A phenylalanine on one of the target's helices, with methionines close by and a proline-rich loop just before it, marked the site on this thermonuclease family protein from Actinomycetes. Its partner was a 63-residue minibinder. All structures and binding outcomes here were predicted by computer, and none was measured.

Target sequence: MVEVISGDTVVLDVDGVDTTIKIIGIKAPDHESSDDRERCLGKKSAEHLRSALGNNGVEIFFHEGQPRTDKDGNTRAALTAPFGLSDHVGAEQIRAGWATRIKSPPRTPDSIHPEMFMQMTAEDEARARGVGVWDPQQCR

Starting binder: MDSFAKYFEPGRAYRVPLESFDKPAEEAAEALRAFFKKRGYLMEVWVDENGDLWARFYGIAPQ

Backbone model:
């Protein structure tokens, strides 16, 4: 069972414990922003994720060599589900234009996972197609 | 982890997120080459004239 909090954050029941998962590598527009356009984009981003995940099972996994929690104590993990061209939820949210890639460097050189490349490619494709956050008419 | 062949089209160049390595581009390229070599992947890694990091997958190295 999945509760979507935002376009980049969900709550999953993991062994009977509700666990907040921030999808690793991506950032959705803030659906509670004081900026009207960003708030609108953030709400659309959350709805896109909610619709795409539905009631289906979602698998989590951690990128090897990456911190499993952020500074606020939230779990940073990858999600897989039947969603888009690949089963990688973060990359497909970016590809649809409803998140952007986080540009902070990792702290260790062993933090290389194929999804890093997928997220870069997905963002390049979304930008080229002018979709979602890359569409200047969206939320105008 | 060993799924790089699944995600990469052979012969296609991919732009690599340089900021993910927290080091200068040529040092990041060396780290990436070492990473692929350790795992038996035939990868070309280079830094272009604009300072962007690239990788191209050619296949799995023979044992």
């Amino acid at each position: 069972m999945v509760e979507v909090i935002s376009g980049d954050t969900v709550v999953l029941d993991v062994d009977g414990v509700d666990t907040t998962i921030k999808i690793i590598g991506i950032k959705a527009p803030d659906h509670e922003s004081s900026d009207d356009r960003e708030r609108c984009l953030g709400k659309k981003s959350a709805e896109h994720l909610r619709s795409a995940l539905g009631n289906n099972g979602v698998e989590i996994f951690f990128h090897e060599g990456q911190p499993r929690t952020d500074k606020d104590g939230n779990t940073r993990a990858a999600l897989t589900a039947p969603f888009g061209l690949s089963d990688h939820v973060g990359a497909e949210q970016i590809r649809a234009g409803w998140a952007t890639r986080i540009k902070s460097p990792p702290r260790t050189p062993d933090s290389i996972h194929p999804e890093m490349f997928m997220q870069m490619t997905a963002e390049d494709e979304a930008r080229a197609r002018g979709v979602g956050v890359w569409d200047p008419q969206q939320c105008r | 982890m060993d799924s790089f062949a699944k995600y990469f089209e052979p012969g296609r160049a991919y732009r690599v997120p340089l900021e993910s390595f927290d080091k200068p581009a040529e040092e990041a390229a060396e780290a990436l080459r070492a990473f692929f070599k350790k795992r038996g992947y035939l990868m070309e890694v280079w830094v272009d004239e604009n300072g962007d990091l690239w990788a191209r997958f050619y296949g799995i190295a023979p044992q």

That phenylalanine was the target's F117, and the binder's F4, F8, V16 and L32 initially lay against it. Each design added mutations to the incumbent, the best binder so far, and was compared with it.

F8I, V16N and L32K rendered the binder less potent in the prediction. The original residues, two in loops and one in helix 2, had all touched the target's F117. The design had no reliable pose, perhaps because an amide and a charge made poor neighbours for that ring.

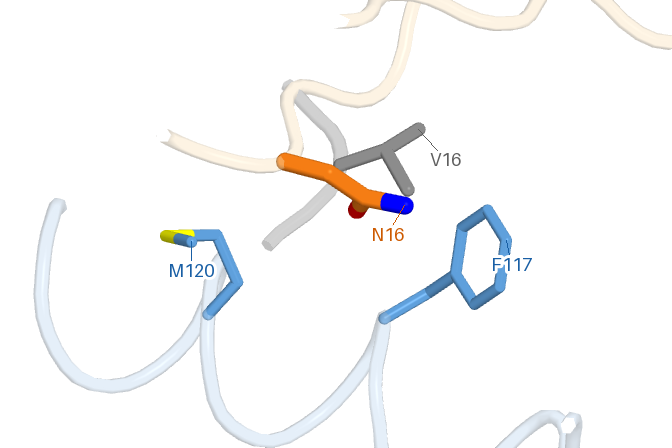
V16N near the target's F117 and M120, with the old side chain gray, the new one orange and target residues blue. Dashes in these pictures mark polar contacts in a single prediction; the discussion ignores those that don't recur across predictions.

In the presence of R12Y, R15L and P17Y, predicted binding appeared diminished. On strand 1, R12 had only grazed the target, but R15 had formed a salt bridge with its D124, which leucine could not do. The loop residue P17 had rested on the target's M116 and M120. No dependable complex emerged to show where the tyrosines went.

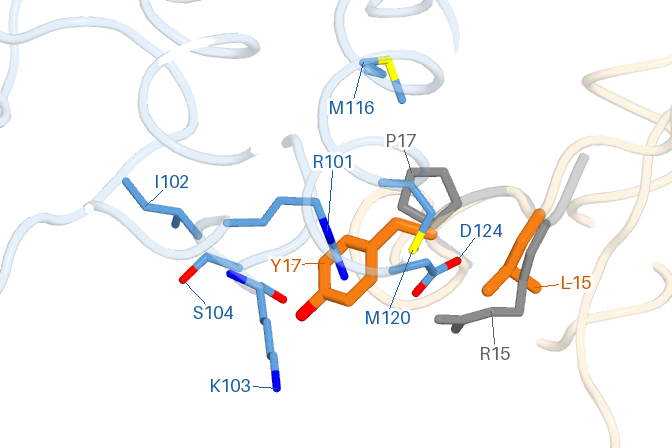
P17Y and R15L beside target residues including M116, M120 and D124.

On this prediction, R12K, F35V and F36A would make binding weaker. In helix 2, F35 had leaned on the target's I112 and F36 had brushed its F117. The pose became uncertain, and removing two large rings seemed a likelier cause than exchanging one positive residue for another.

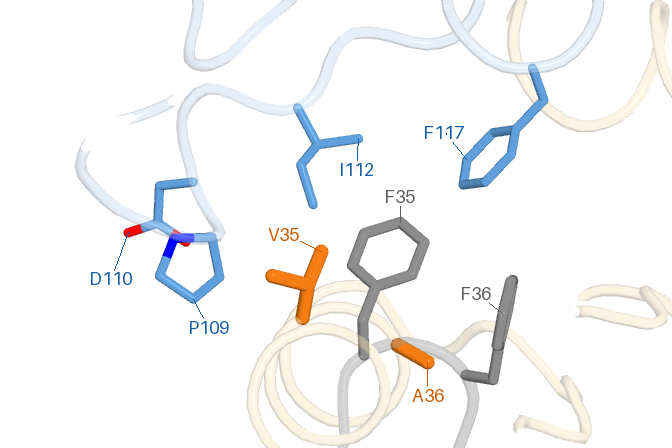
F35V and F36A with the target's P109, D110, I112 and F117.

Y7E, R15Y and E19D lowered the binder's modelled potency. Y7, in helix 1, had hydrogen-bonded to the target's H88 and touched its P114 and M118, largely nonpolar company for a glutamate. R15 lost its charge, while E19, a loop residue paired with the target's R101, was shortened. The design could not be placed with confidence.

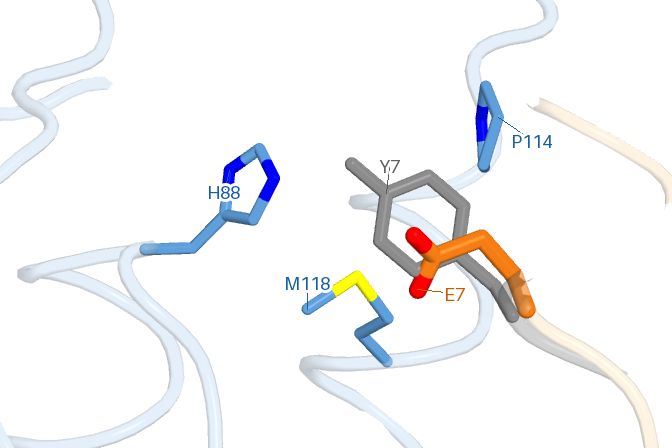
Y7E beside the target's H88, P114 and M118.

With Y7F, F8Y and Y58R present, computed binding appeared reduced. Position 7 gave up the hydroxyl it could offer the target's H88, and position 8 gained one beside the target's F117. Y58, on strand 3, had made no lasting contact, though arginine there might have disturbed the fold. Without a trustworthy pose, the cause stayed open.

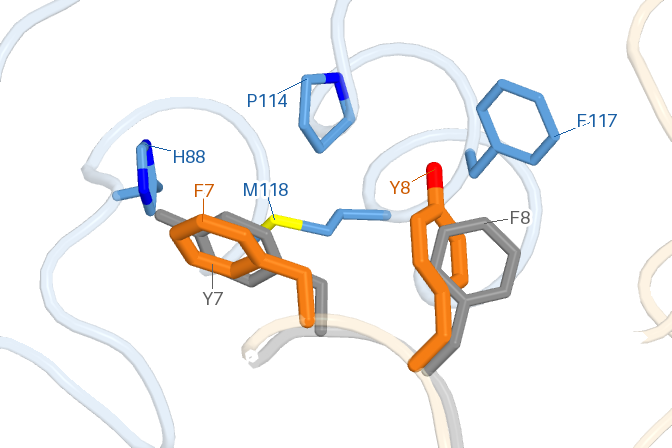
Y7F and F8Y with the target's H88, P114, F117 and M118.

The prediction for Y7M, R15Q and F21Y was weaker binding. Position 7 lost its ring, position 15 lost the charge facing the target's D124, and the loop residue F21 gained a polar group where it had met the target's I112. Any of these might have accounted for the unresolved pose.

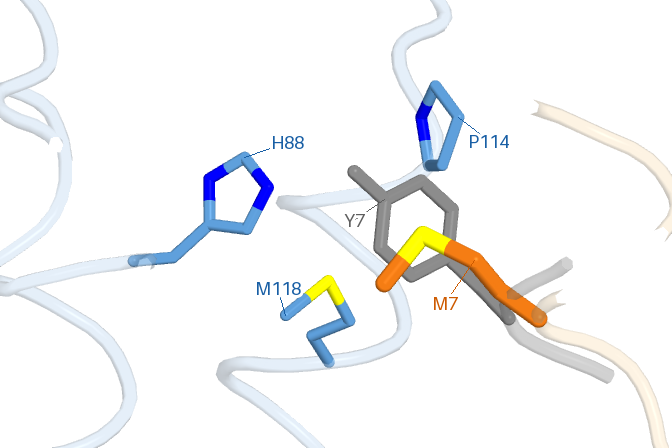
Y7M near the target's H88, P114 and M118.

Y7P, F35Y and F36D made the binder less potent, as modelled. Proline could have distorted helix 1 while removing the ring against the target's H88. The other mutations brought a hydroxyl and a charge to the helix 2 face near the target's nonpolar I112 and F117. No convincing arrangement was found.

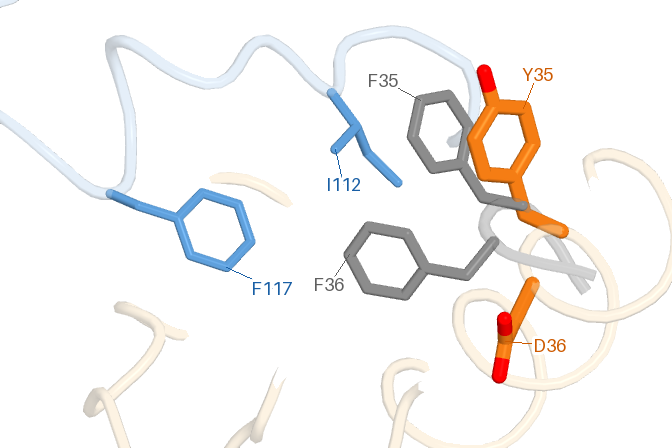
F35Y and F36D beside the target's I112 and F117.

In the presence of R15A, P17A and D22Y, expected binding was diminished. The alanines trimmed side chains that had touched the target's M120 and removed the charge paired with its D124. D22 had only skimmed the target's P106 from a loop, and the pose was too doubtful to reveal any compensation from tyrosine.

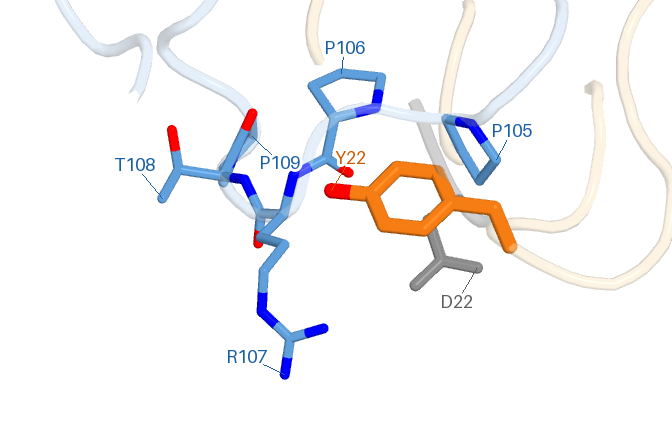
D22Y alongside the target's loop from P105 to P109.

By this calculation, Y14R, R15E and F21M would weaken binding. Y14, on strand 1, had lightly touched the target's F117 and T121, and F21 had met its I112. The design found no secure placement. Glutamate at 15 might have repelled the target's D124, although R15 had never been mutated alone.

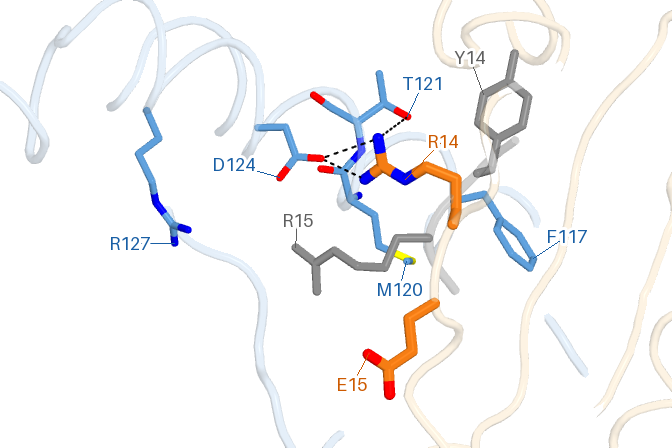
Y14R and R15E with target residues including F117, T121 and D124.

E19D, A31L and R39K rendered the binder far more potent in the prediction. A31, in helix 2, had made no stable contact, whereas leucine lay along the target's P106, R107, T108, P109 and I112. The shorter acid at 19 switched its salt bridge from the target's R101 to R127, and K39 just reached the target's P114, where R39 had held no contact.

The pose also shifted. The binder's S3 gained a hydrogen bond to the target's H88, F4 moved from H113 to M118, and Y7 reached A91, while R15 left the target's M120 and P17 left its M116. Leucine's new hydrophobic contact was a plausible source of the gain, but it was not isolated, and E19D had earlier belonged to a losing design. All three mutations entered the new incumbent.

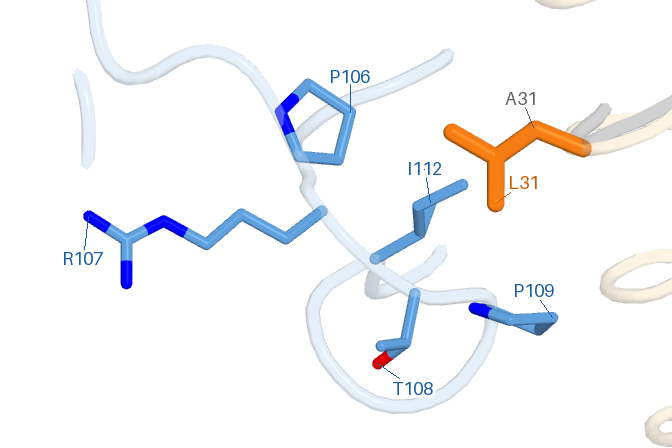
A31L with the target's P106, R107, T108, P109 and I112.

With P17K, D19Q and A34M added, modelled binding appeared greatly diminished. P17 had sat against the target's M120 and D124, D19 had paired with its R127, and A34, in helix 2, had touched its P109. No credible pose remained, possibly because the binder's loop lost both a rigid residue and a salt bridge.

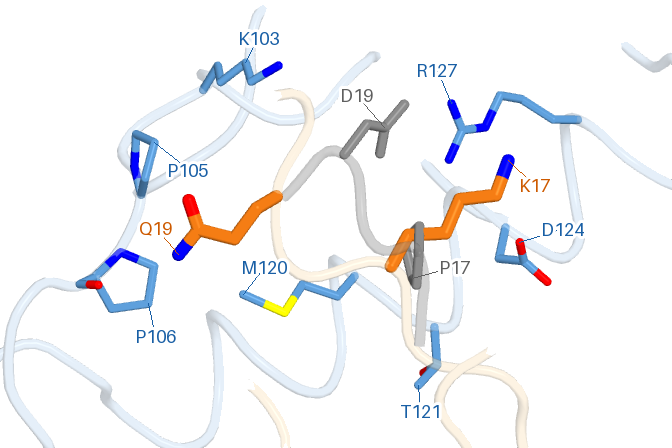
P17K and D19Q near target residues including M120, D124 and R127.

On this prediction, S20V, A34F and A55V would make binding much weaker. The loop residue S20 had hydrogen-bonded to the target's R101, a bond valine's side chain could not supply. A34 and the strand 3 residue A55 already touched the target's P109 and F117 respectively, so crowding might also have explained the uncertain pose.

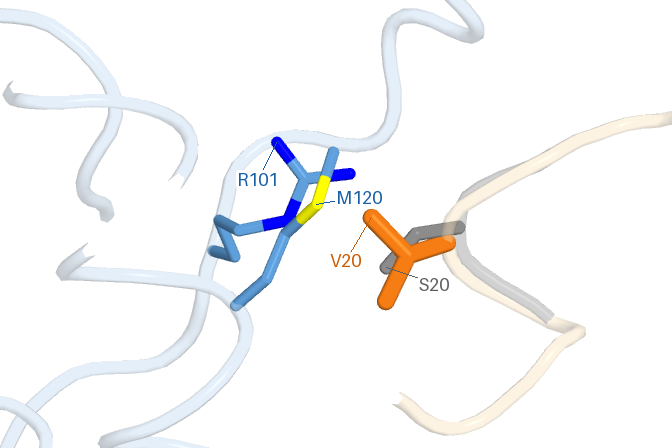
S20V beside the target's R101 and M120.

V16L and K38Y left the binder far less potent, as computed. V16 had lain on the target's F117, and leucine kept its hydrophobic character but changed its shape. Tyrosine removed the charge through which K38, in helix 2, had paired with the target's D110. The complex was too uncertain to separate these effects.

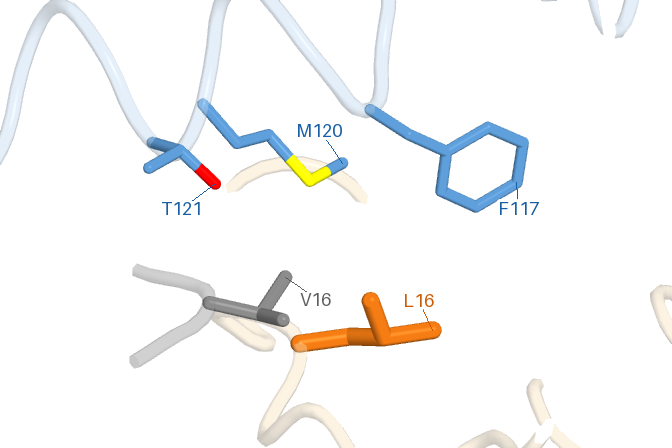
V16L with the target's F117, M120 and T121.

In the presence of S3V and M43F, predicted binding appeared enhanced. Valine in helix 1 gave up serine's side-chain hydrogen bond to the target's H88, but kept the backbone bond and also touched its D87. On strand 2, phenylalanine took over methionine's contact with the target's F117, while the binder's A55 lost touch with that ring. Aromatic packing might have suited F117 better, though neither mutation was tested alone. This design became the incumbent.

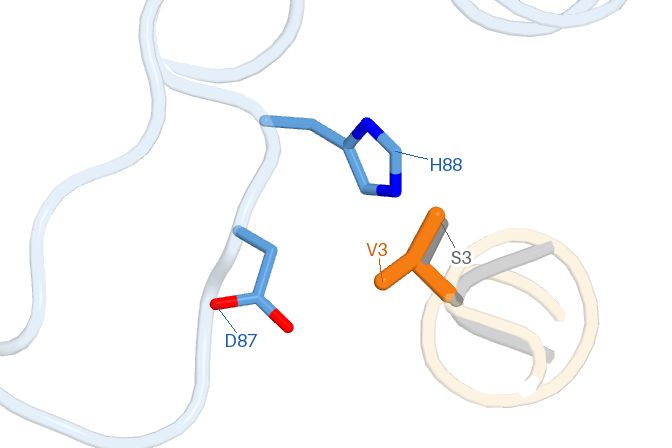
S3V next to the target's D87 and H88.

F21W, D22G and A34K would, by this prediction, make binding far weaker. F21 had fitted against the target's P106 and M120, D22 against its P105, and A34 against its P109. A larger ring, a more flexible loop or a long charged side chain could each have cost the design its defined pose. Every enlargement of A34 had now fared badly, always alongside other mutations.

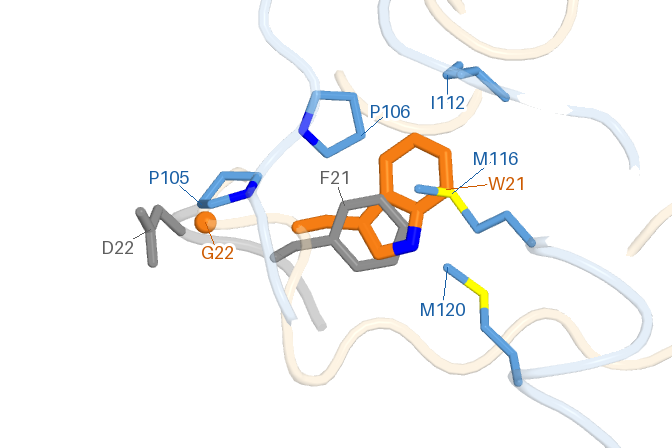
F21W and D22G with target residues including P105, P106 and M120.

V3F, L32A and K38E sharply reduced the binder's expected potency. Position 3 became bulky beside the target's D87 and H88, position 32 shrank where it had touched the target's F117, and position 38 turned negative opposite the target's D110. Crowding, lost packing and repulsion were all possible, and no reliable pose distinguished them.

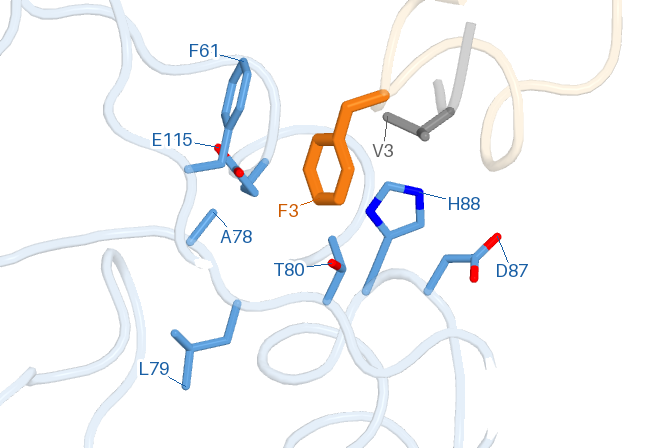
V3F among target residues including D87, H88 and E115.

With V3S, Y7F and K23M present, computed binding appeared stronger. Serine restored the side-chain hydrogen bond to the target's H88. Y7 had bonded to the backbone of the target's M118; phenylalanine lost that bond but stayed against H88, A91 and M118, and added packing and a backbone hydrogen bond with the target's R95. At loop position 23, methionine only grazed the target's P106 and R107, as lysine had.

These mutations were carried into the new incumbent. The return to serine suggested that M43F had driven the earlier gain, without proving it. Y7F had also appeared in a losing design, so its value might have depended on the pose or the accompanying mutations.

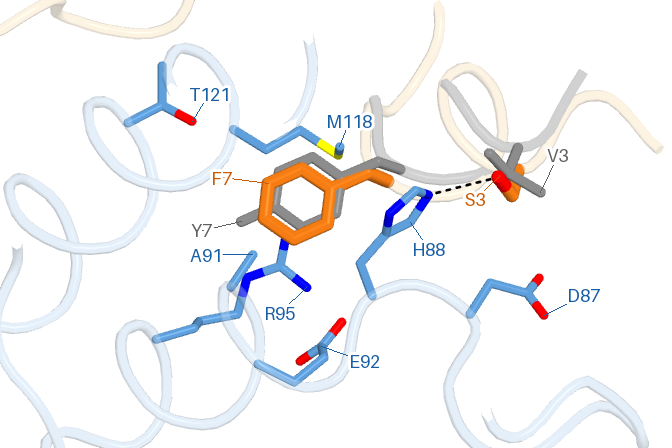
Y7F and V3S with target residues including D87, H88, A91, R95 and M118.

On this prediction, P24S, W46Y and A61E would make binding about the same. Neither the loop positions 24 and 61 nor position 46 on strand 2 held a lasting target contact before or after, which probably explained the tolerance. The incumbent stayed.

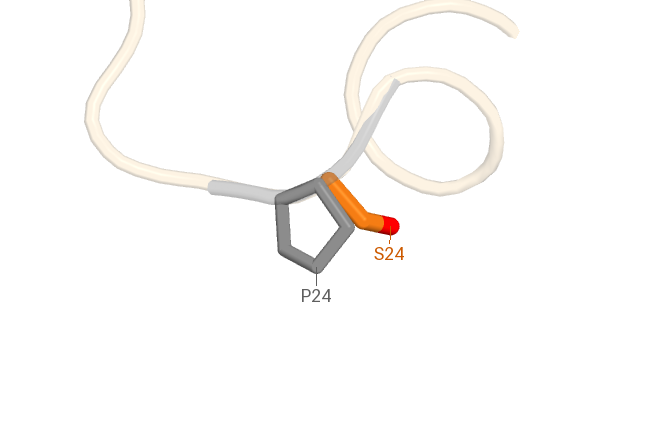
P24S, with no target residue close enough to be drawn.

The best design overall carried Y7F, E19D, K23M, A31L, R39K and M43F. It had a confidently modelled interface and was predicted to bind far better than the starting binder.

Final binder: MDSFAKFFEPGRAYRVPLDSFDMPAEEAAELLRAFFKKKGYLFEVWVDENGDLWARFYGIAPQ

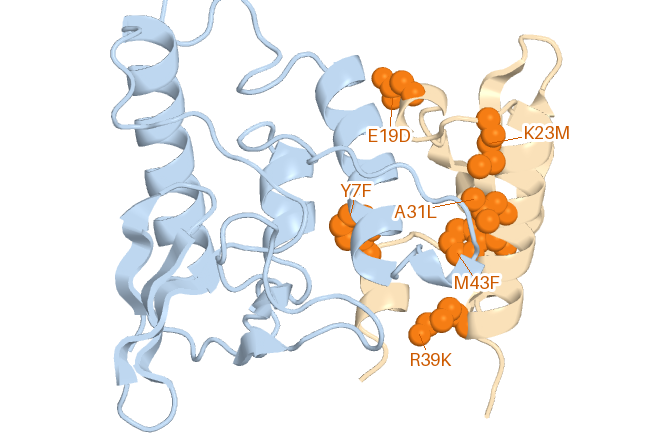
The whole final complex, with the target pale blue, the binder pale orange and side chains that differ from the start as orange spheres.

The predictions favored a hydrophobic enclosure for the target's F117, built from the binder's F4, F8, V16, L32, F36 and F43. They also favored covering the target's proline-rich loop with leucine at 31, phenylalanines at 21 and 35, and a small alanine at 34. At the target's H88, the preferred combination was serine at 3 for hydrogen bonding and phenylalanine at 7 for packing.

Around this core, the favored design matched the target's charged residues: binder K6 with D87, R12 with E125, R15 with D124, D19 with R127 and K38 with D110, plus a hydrogen bond from S20 to R101. The predictions argued against shrinking the core side chains or making them polar, removing or reversing the charges at 15, 19 and 38, replacing P17, and adding bulk at 34. Because mutations always came in groups, these preferences held more firmly as a pattern than at any single position.